Engineer: The target is a Spore coat protein U domain-containing protein from Gammaproteobacteria: MVFSCEVGAKNISVCLTSTGSVKYLFGTRDNIERQLSSPIFSSAACSGGGVSRVRFKTGNTSYVVYDVMCNSYRINDTLWSKSESAGVMVLNGDKVQVKTVCTDFDDSLFGINTALLPSTIEKEDFDHELP

The starting design is a 74-residue minibinder: GPSYVPFDADKAIFVLRLLRKVAKNPNSRTIRVRLSDVLSRFGSPEEFKARVEYYLLREYPDLYGKVSVEFLPD

Structure prediction before any mutation:
Amino acid sequence: MVFSCEVGAKNISVCLTSTGSVKYLFGTRDNIERQLSSPIFSSAACSGGGVSRVRFKTGNTSYVVYDVMCNSYRINDTLWSKSESAGVMVLNGDKVQVKTVCTDFDDSLFGINTALLPSTIEKEDFDHELP
Amino acid sequence: GPSYVPFDADKAIFVLRLLRKVAKNPNSRTIRVRLSDVLSRFGSPEEFKARVEYYLLREYPDLYGKVSVEFLPD
């Protein structure tokens, strides 16, 4: 499992199949509503952390799985408040239509496990205009 | 002495989440993590501990030298 989280009563997953394909899955255990392939990876550093993204395209729509931990504001001389989230963004072209945040974020340790991604995964430059 | 760790967003996020939880807990300064999770993401316990030390110094300096790591069995 490269990534998995709950969004309400449904799940977002990024899985490596037995044939070496990387797939995006959305739905429930009994009903997969969306399944996409052809992942594109990007990542960047931010203040006090990082951002990882795996994009899955279908036509002009992109489903971008994201994982974020960055500094937000300084609390005192030695401590920052962290802004952290994970989930999926749905884009039409380059415009964000929906951003969905994992609801089980604080209850389980998770994140995009890039060590499981094939070394041949397509990569793109990190888009700093996306949230 | 100076130390550096090549940037890797996934590893940074994983370690920082653990450190954030330890920093919030007044009763414990122990990172408890499954060895299998560490091996799958970092390749070795040593690589994981190096990144823990790196992010303690940079993001949680008041905790440096006060945090221990316990690897849980599967």
């Amino acid at each position: 499992m490269v990534f998995s989280c709950e969004v309400g009563a449904k799940n977002i997953s990024v899985c490596l199949t037995s044939t070496g394909s990387v797939k995006y899955l959305f739905g429930t255990r009994d009903n997969i509503e969306r399944q996409l392939s052809s992942p594109i990876f990007s990542s960047a550093a931010c203040s006090g952390g990082g951002v990882s993204r795996v994009r899955f395209k279908t036509g002009n729509t992109s489903y971008v799985v994201y994982d974020v931990m960055c500094n937000s504001y300084r609390i005192n001389d030695t401590l920052w408040s962290k802004s952290e989230s994970a989930g999926v963004m749905v884009l039409n072209g380059d415009k964000v239509q929906v951003k969905t945040v994992c609801t089980d974020f604080d209850d389980s340790l998770f994140g995009i496990n890039t060590a499981l991604l094939p070394s041949t995964i397509e990569k793109e430059d990190f888009d700093h205009e996306l949230p | 002495g100076p130390s550096y760790v090549p940037f890797d967003a996934d590893k940074a996020i994983f370690v920082l989440r653990l450190l954030r939880k330890v920093a919030k807990n007044p009763n414990s300064r122990t990172i408890r993590v499954r060895l299998s999770d560490v091996l799958s993401r970092f390749g070795s316990p040593e690589e994981f501990k190096a990144r823990v030390e790196y992010y303690l110094l940079r993001e949680y300096p008041d905790l440096y030298g006060k945090v221990s790591v316990e690897f849980l069995p599967d």

Where do they meet?

Analyst: The binder's first helix lies across target strand residues Val51, Asp67 and Met69, beside Glu84 and the stretch from Leu109 to Thr114. Its second helix also reaches that stretch, while binder residues 59 to 62 sit around target Thr78, Leu79 and Lys82. Every structure and effect on binding here is a computational prediction, with nothing measured.

Engineer: Binder Asp10, in the first helix, touches target Thr114 and hydrogen-bonds to its backbone. Does Asp10→Tyr weaken or strengthen binding?

Analyst: It weakens predicted binding. The design has no reliable placement on the target, so I can only infer that the ring is too bulky here.

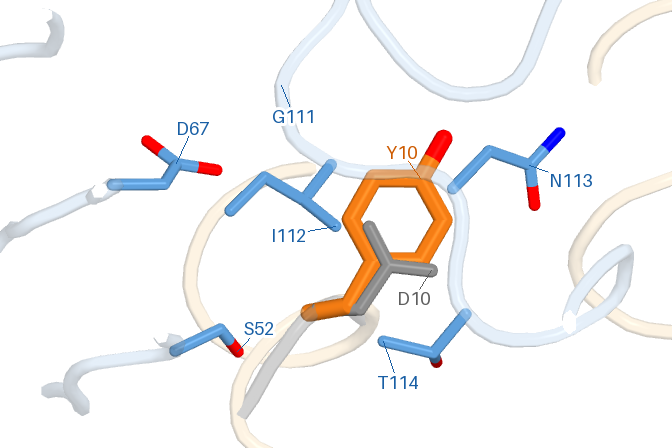
Asp10→Tyr, with the old side chain gray, the new one orange, and target residues including Ser52, Ile112 and Thr114 blue. Each close-up shows one of several predicted models, with close polar atoms joined by dashes; the text follows the consensus of the predictions, so the two can differ.

Engineer: How would you classify Asp10→Asn, at that same Thr114 contact: affinity-enhancing, affinity-reducing or neutral?

Analyst: Neutral, as modelled. Asparagine still touches target Thr114 but lacks the backbone hydrogen bond. It is close to aspartate in shape, which suggests the charge is dispensable. The starting design remains the incumbent, the best so far and the base for each new mutation.

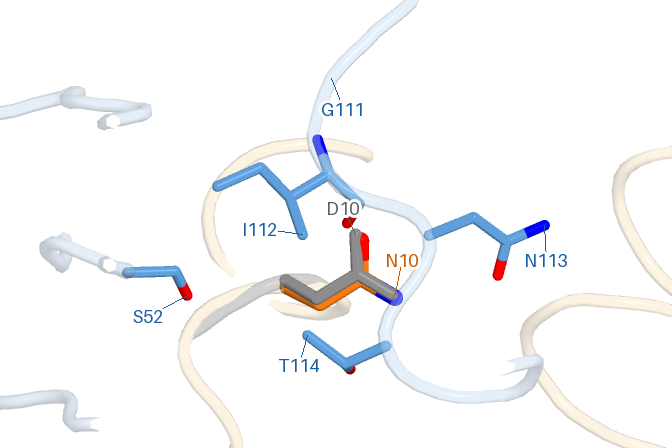
Asp10→Asn beside target Ser52, Asn113 and Thr114.

Engineer: Binder Ile13, also in the first helix, nestles against target Gly50, Val51, Asp67, Val68 and Met69. With Ile13→Thr, is binding tightened or loosened?

Analyst: Greatly loosened, by the look of the prediction, and the binder's position becomes uncertain. Threonine is smaller and more polar, so it probably covers this largely nonpolar patch poorly.

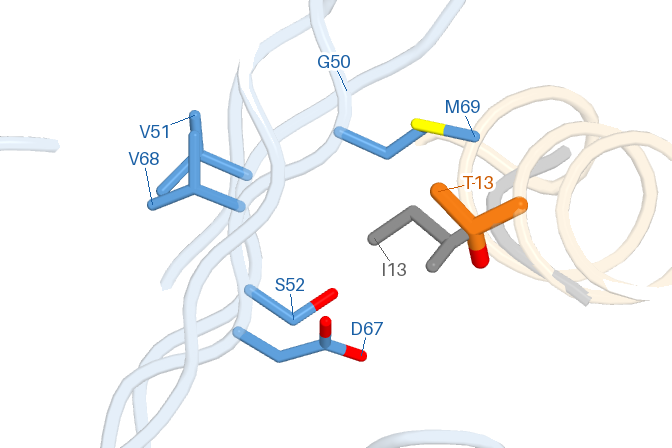
Ile13→Thr among target Gly50, Val51, Asp67, Val68 and Met69.

Engineer: Binder Asp8, in a loop, only grazes target Thr114. Does Asp8→Ile bind more tightly than the incumbent?

Analyst: No, computed binding is far weaker, with no dependable pose. So slight a contact doesn't explain that. Aspartate just before a helix often caps it, a role isoleucine cannot fill, so the cost may lie within the binder.

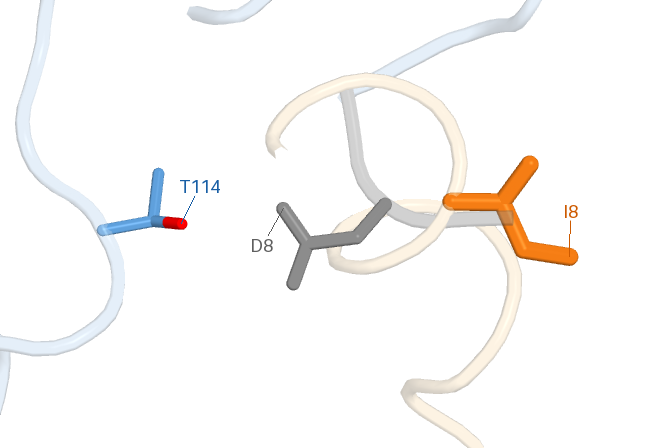
Asp8→Ile near target Thr114.

Engineer: Binder Phe14 rests on target Leu109, while binder Arg41 touches target Asn113 and hydrogen-bonds to the Gly111 backbone. With Phe14→Pro and Arg41→Phe together, does the design hold on as well as before?

Analyst: No, it is expected to hold less well, and its contacts are unresolved. Proline may distort the first helix, and phenylalanine cannot supply arginine's hydrogen bond, but the two effects can't be separated.

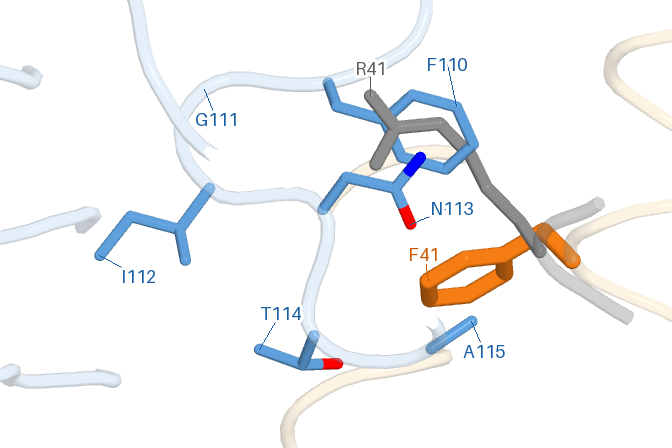
Arg41→Phe beside target Phe110, Gly111 and Asn113.

Engineer: Does Arg41→Ser alone, at that second-helix contact with target Gly111 and Asn113, weaken or strengthen binding?

Analyst: It sharply weakens modelled binding, leaving no trustworthy arrangement of the pair. Serine is probably too short to reach the target loop. Both replacements are consistent with a need for a long hydrogen-bond donor.

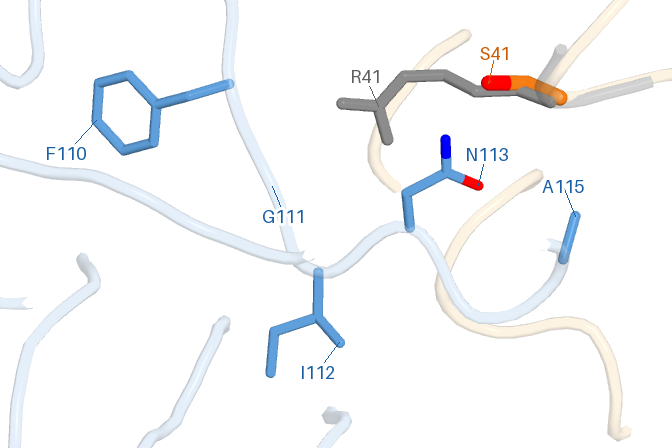
Arg41→Ser laid onto the earlier design's pose, near target Phe110, Gly111 and Asn113.

Engineer: Binder Leu18, in the first helix, leans on target Leu109. Is Leu18→Ser affinity-enhancing, affinity-reducing or neutral?

Analyst: Affinity-reducing, the prediction says. No clear pose emerges, but serine would plausibly give up a hydrophobic contact and support the helix less well.

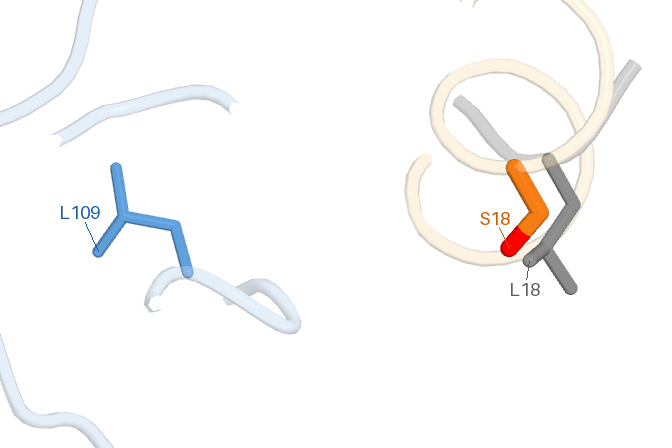
Leu18→Ser next to target Leu109.

Engineer: Back at binder Asp10, with its hydrogen bond to the target's Thr114 backbone, does Asp10→Thr tighten or loosen binding?

Analyst: It loosens predicted binding, and the docking is uncertain. Since asparagine is tolerated, the trouble may be threonine's branching next to the backbone, which suits helices and tight spaces poorly.

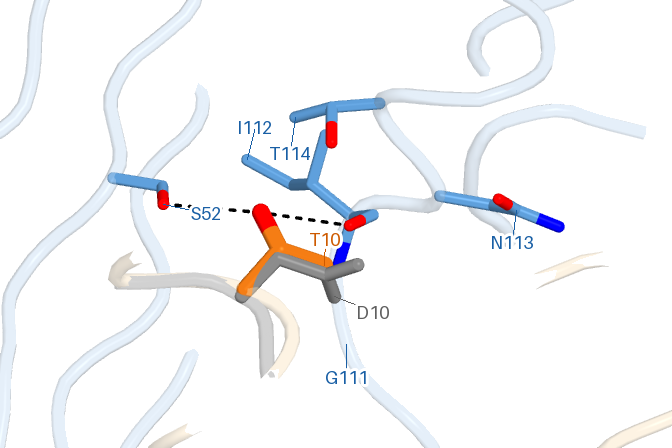
Asp10→Thr near target Ser52, Ile112 and Thr114.

Engineer: Binder Asp37, in the second helix, has no consistent contact with the target. Does Asp37→Gln bind more tightly than the incumbent?

Analyst: Yes, it is predicted to bind more tightly. Gln37 lies against target Phe110, binder Ser40 gains a hydrogen bond to target Asn113, and binder Arg41 gains one to the Phe110 backbone. Binder Arg17 loses its own bond to that backbone and its contact with target Met69. The longer, neutral side chain probably helps the second helix settle against the loop. This design becomes the incumbent.

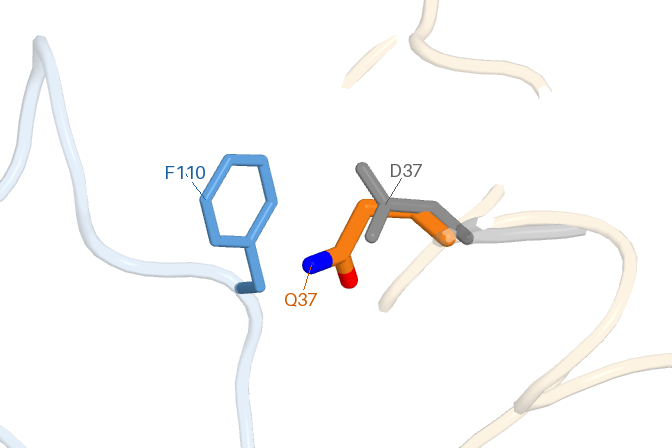
Asp37→Gln beside target Phe110.

Engineer: Binder Asp10 now hydrogen-bonds to both the side chain and backbone of target Thr114. Does Asp10→His still hold on as well?

Analyst: No, its computed hold is weaker. Histidine touches target Ile112, Asn113 and Thr114 without those hydrogen bonds. Binder Ser40 also loses its bond to target Asn113, and binder Arg41 its contacts with target Phe110. The ring may nudge that loop away from the second helix.

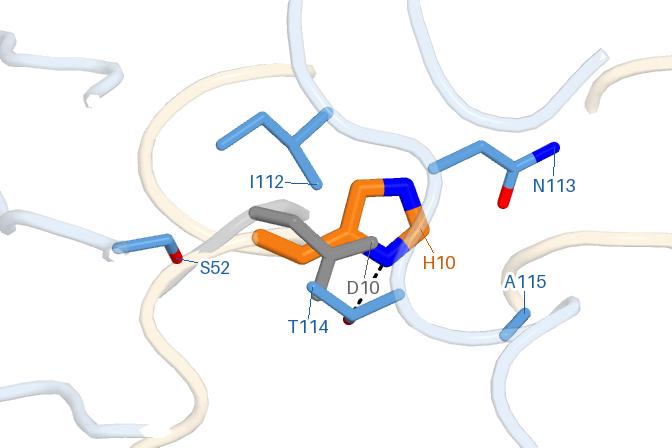
Asp10→His near target Ile112, Asn113 and Thr114.

Engineer: Binder Arg51, in the third helix, makes no lasting target contact. Does Arg51→His weaken or strengthen binding?

Analyst: It strengthens predicted binding. His51 doesn't engage the target either, and binder Arg41 stops resting against target Phe110, so the contacts don't explain the gain. The incumbent now carries Gln37 and His51.

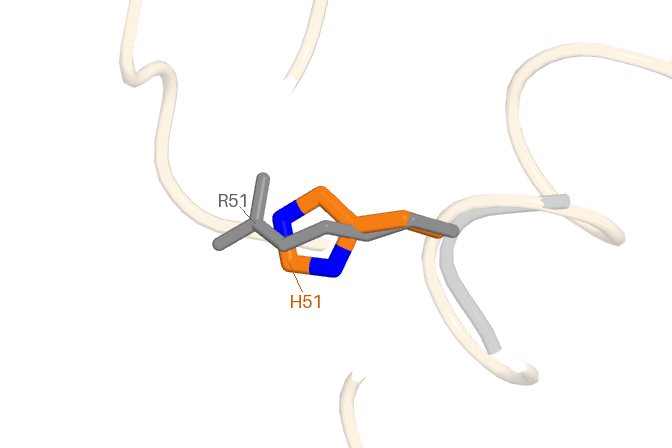
Arg51→His, with no target residue close enough to draw.

Engineer: Binder Ala9 sits against target Gly50, and binder Ser40 hydrogen-bonds to target Asn113. How do you classify Ala9→Leu with Ser40→Thr?

Analyst: As strongly affinity-reducing in the prediction, with no credible pose. Leucine may not fit where the first helix passes close to glycine, or threonine may disturb the second helix. Either or both could be responsible.

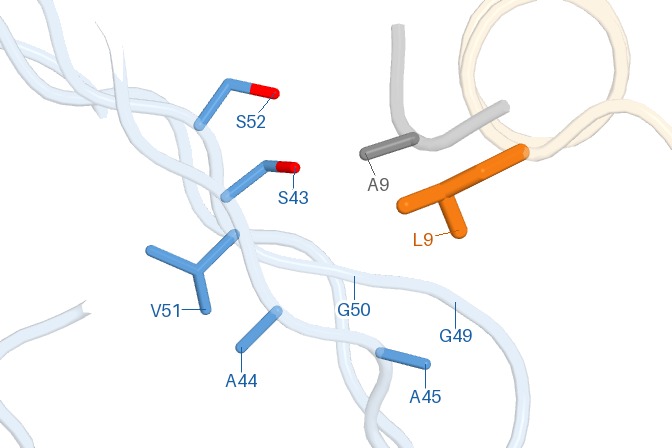
Ala9→Leu near target Ala44, Gly50 and Val51.

Engineer: Binder Arg17, in the first helix, forms salt bridges with target Asp67 and Glu84. With Arg17→Val, is binding tightened or loosened?

Analyst: Much loosened, as modelled, and the interface is no longer well defined. Short, uncharged valine presumably leaves both acidic groups without their partner.

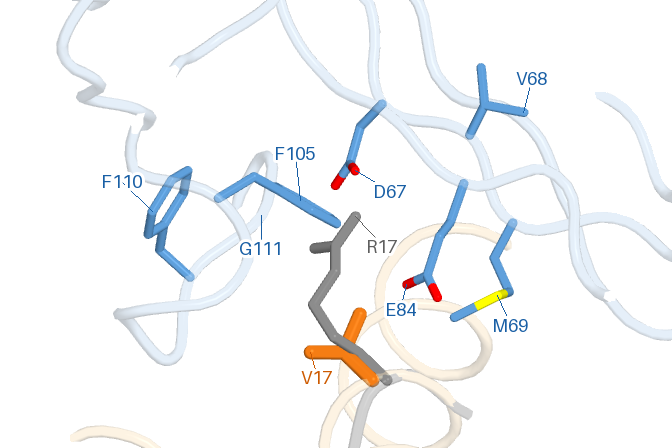
Arg17→Val among target Asp67, Met69 and Glu84.

Engineer: Arg17→Met puts a longer side chain in place of those same salt bridges. Does it bind more tightly than the incumbent?

Analyst: No, expected binding is far weaker, again without a settled pose. Methionine offers reach and suits a helix, so the two results point to arginine's charged, hydrogen-bonding tip as what matters.

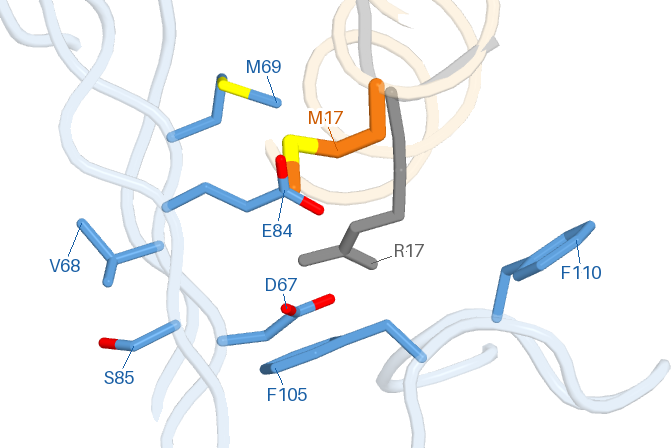
Arg17→Met laid onto the earlier design's pose, near target Asp67, Met69 and Glu84.

Engineer: Binder Asp10 hydrogen-bonds to target Thr114. Further along the helix, Arg20 touches target Lys82 and forms a salt bridge with target Glu84. With Asp10→Ser and Arg20→Lys, does the design hold on as well?

Analyst: Yes, and even better, according to the prediction. Ser10 hydrogen-bonds to target Ser52, Thr114 and the Ile112 backbone. Lys20 keeps the salt bridge and adds a hydrogen bond to the backbone of target Lys82, which binder Glu59 now also lies against. Serine's small hydroxyl side chain may fit the polar niche better, though neither mutation can be credited alone. Both join the incumbent.

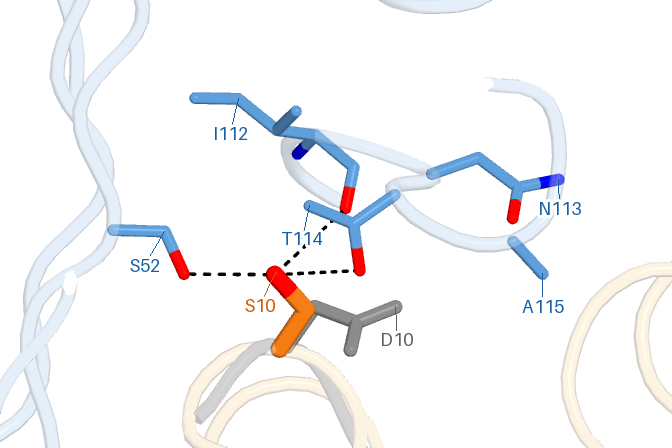
Asp10→Ser among target Ser52, Ile112 and Thr114.

Engineer: Binder Phe7, in the loop before the first helix, covers target Ala44 and Ala45. Does Phe7→Ile weaken or strengthen binding?

Analyst: It greatly weakens computed binding. Ile7 keeps no stable target contact. Binder Asp8 gains a hydrogen bond to target Thr114, but binder Ser10 loses its bonds to target Ser52 and Ile112, and binder Ile13 loses touch with target Val68. The broad ring probably anchors this end of the helix.

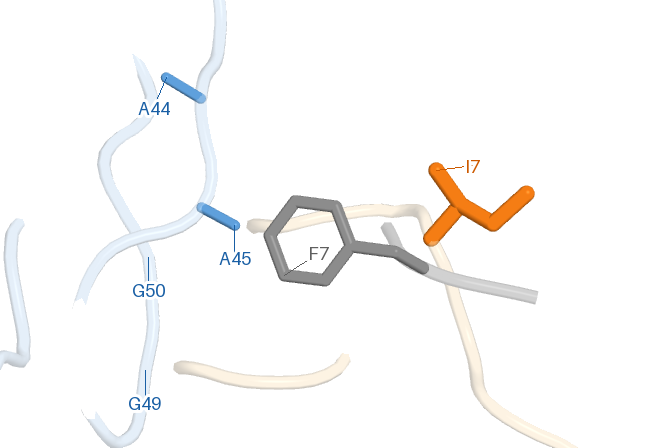
Phe7→Ile beside target Ala44 and Ala45.

Engineer: Binder Ser3, in the opening loop, has no persistent target contact. Is Ser3→Pro affinity-enhancing, affinity-reducing or neutral?

Analyst: It is predicted to be neutral. Proline also stays off the interface, which probably explains why little changes. The incumbent keeps Ser3.

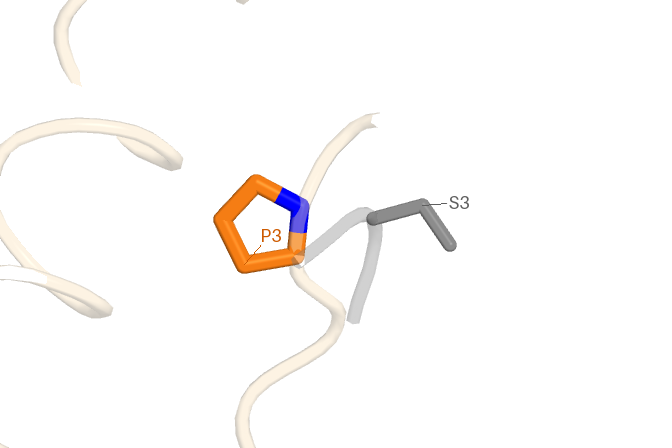
Ser3→Pro, with no target residue near enough to show.

Engineer: Which design comes out best overall?

Analyst: The one carrying Asp10→Ser, Arg20→Lys, Asp37→Gln and Arg51→His: GPSYVPFDASKAIFVLRLLKKVAKNPNSRTIRVRLSQVLSRFGSPEEFKAHVEYYLLREYPDLYGKVSVEFLPD

It is predicted to bind far better than the starting design, and its interface is modelled with confidence.

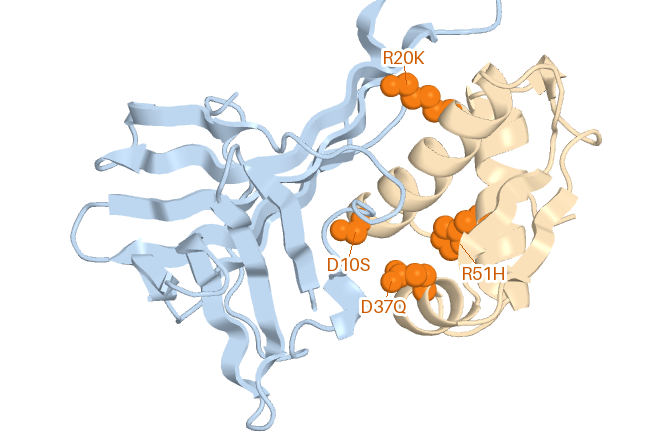
The whole final complex, with the target pale blue, the binder pale orange, and side chains that differ from the start as orange spheres.

Engineer: So what does this target want from a binder?

Analyst: The predictions favor hydrophobic anchors with well-placed polar groups around them. The binder's aromatic Phe7 covers target Ala44 and Ala45, its Ile13 fills the patch around target Val51 and Met69, and its Arg17 pairs with target Asp67 and Glu84. Position 10 appears to suit a small polar side chain, and the best design combines serine there with a positive Lys20 facing target Glu84.

Along the target loop from Phe110 to Asn113, the predictions favor the binder's long Arg41, and glutamine over aspartate at 37, although Gln37's direct contact doesn't persist in the final model. They also favor binder Asp8 and His51, for reasons the contacts leave open. Binder residues 59 to 62 meet target Thr78, Leu79 and Lys82, but their preferences are untested.

They argue against rings or threonine at binder position 10, small polar replacements at 13, 18 or 41, uncharged side chains at 17, and isoleucine at 7 or 8. Leu9 with Thr40, and Pro14 with Phe41, are disfavored as pairs.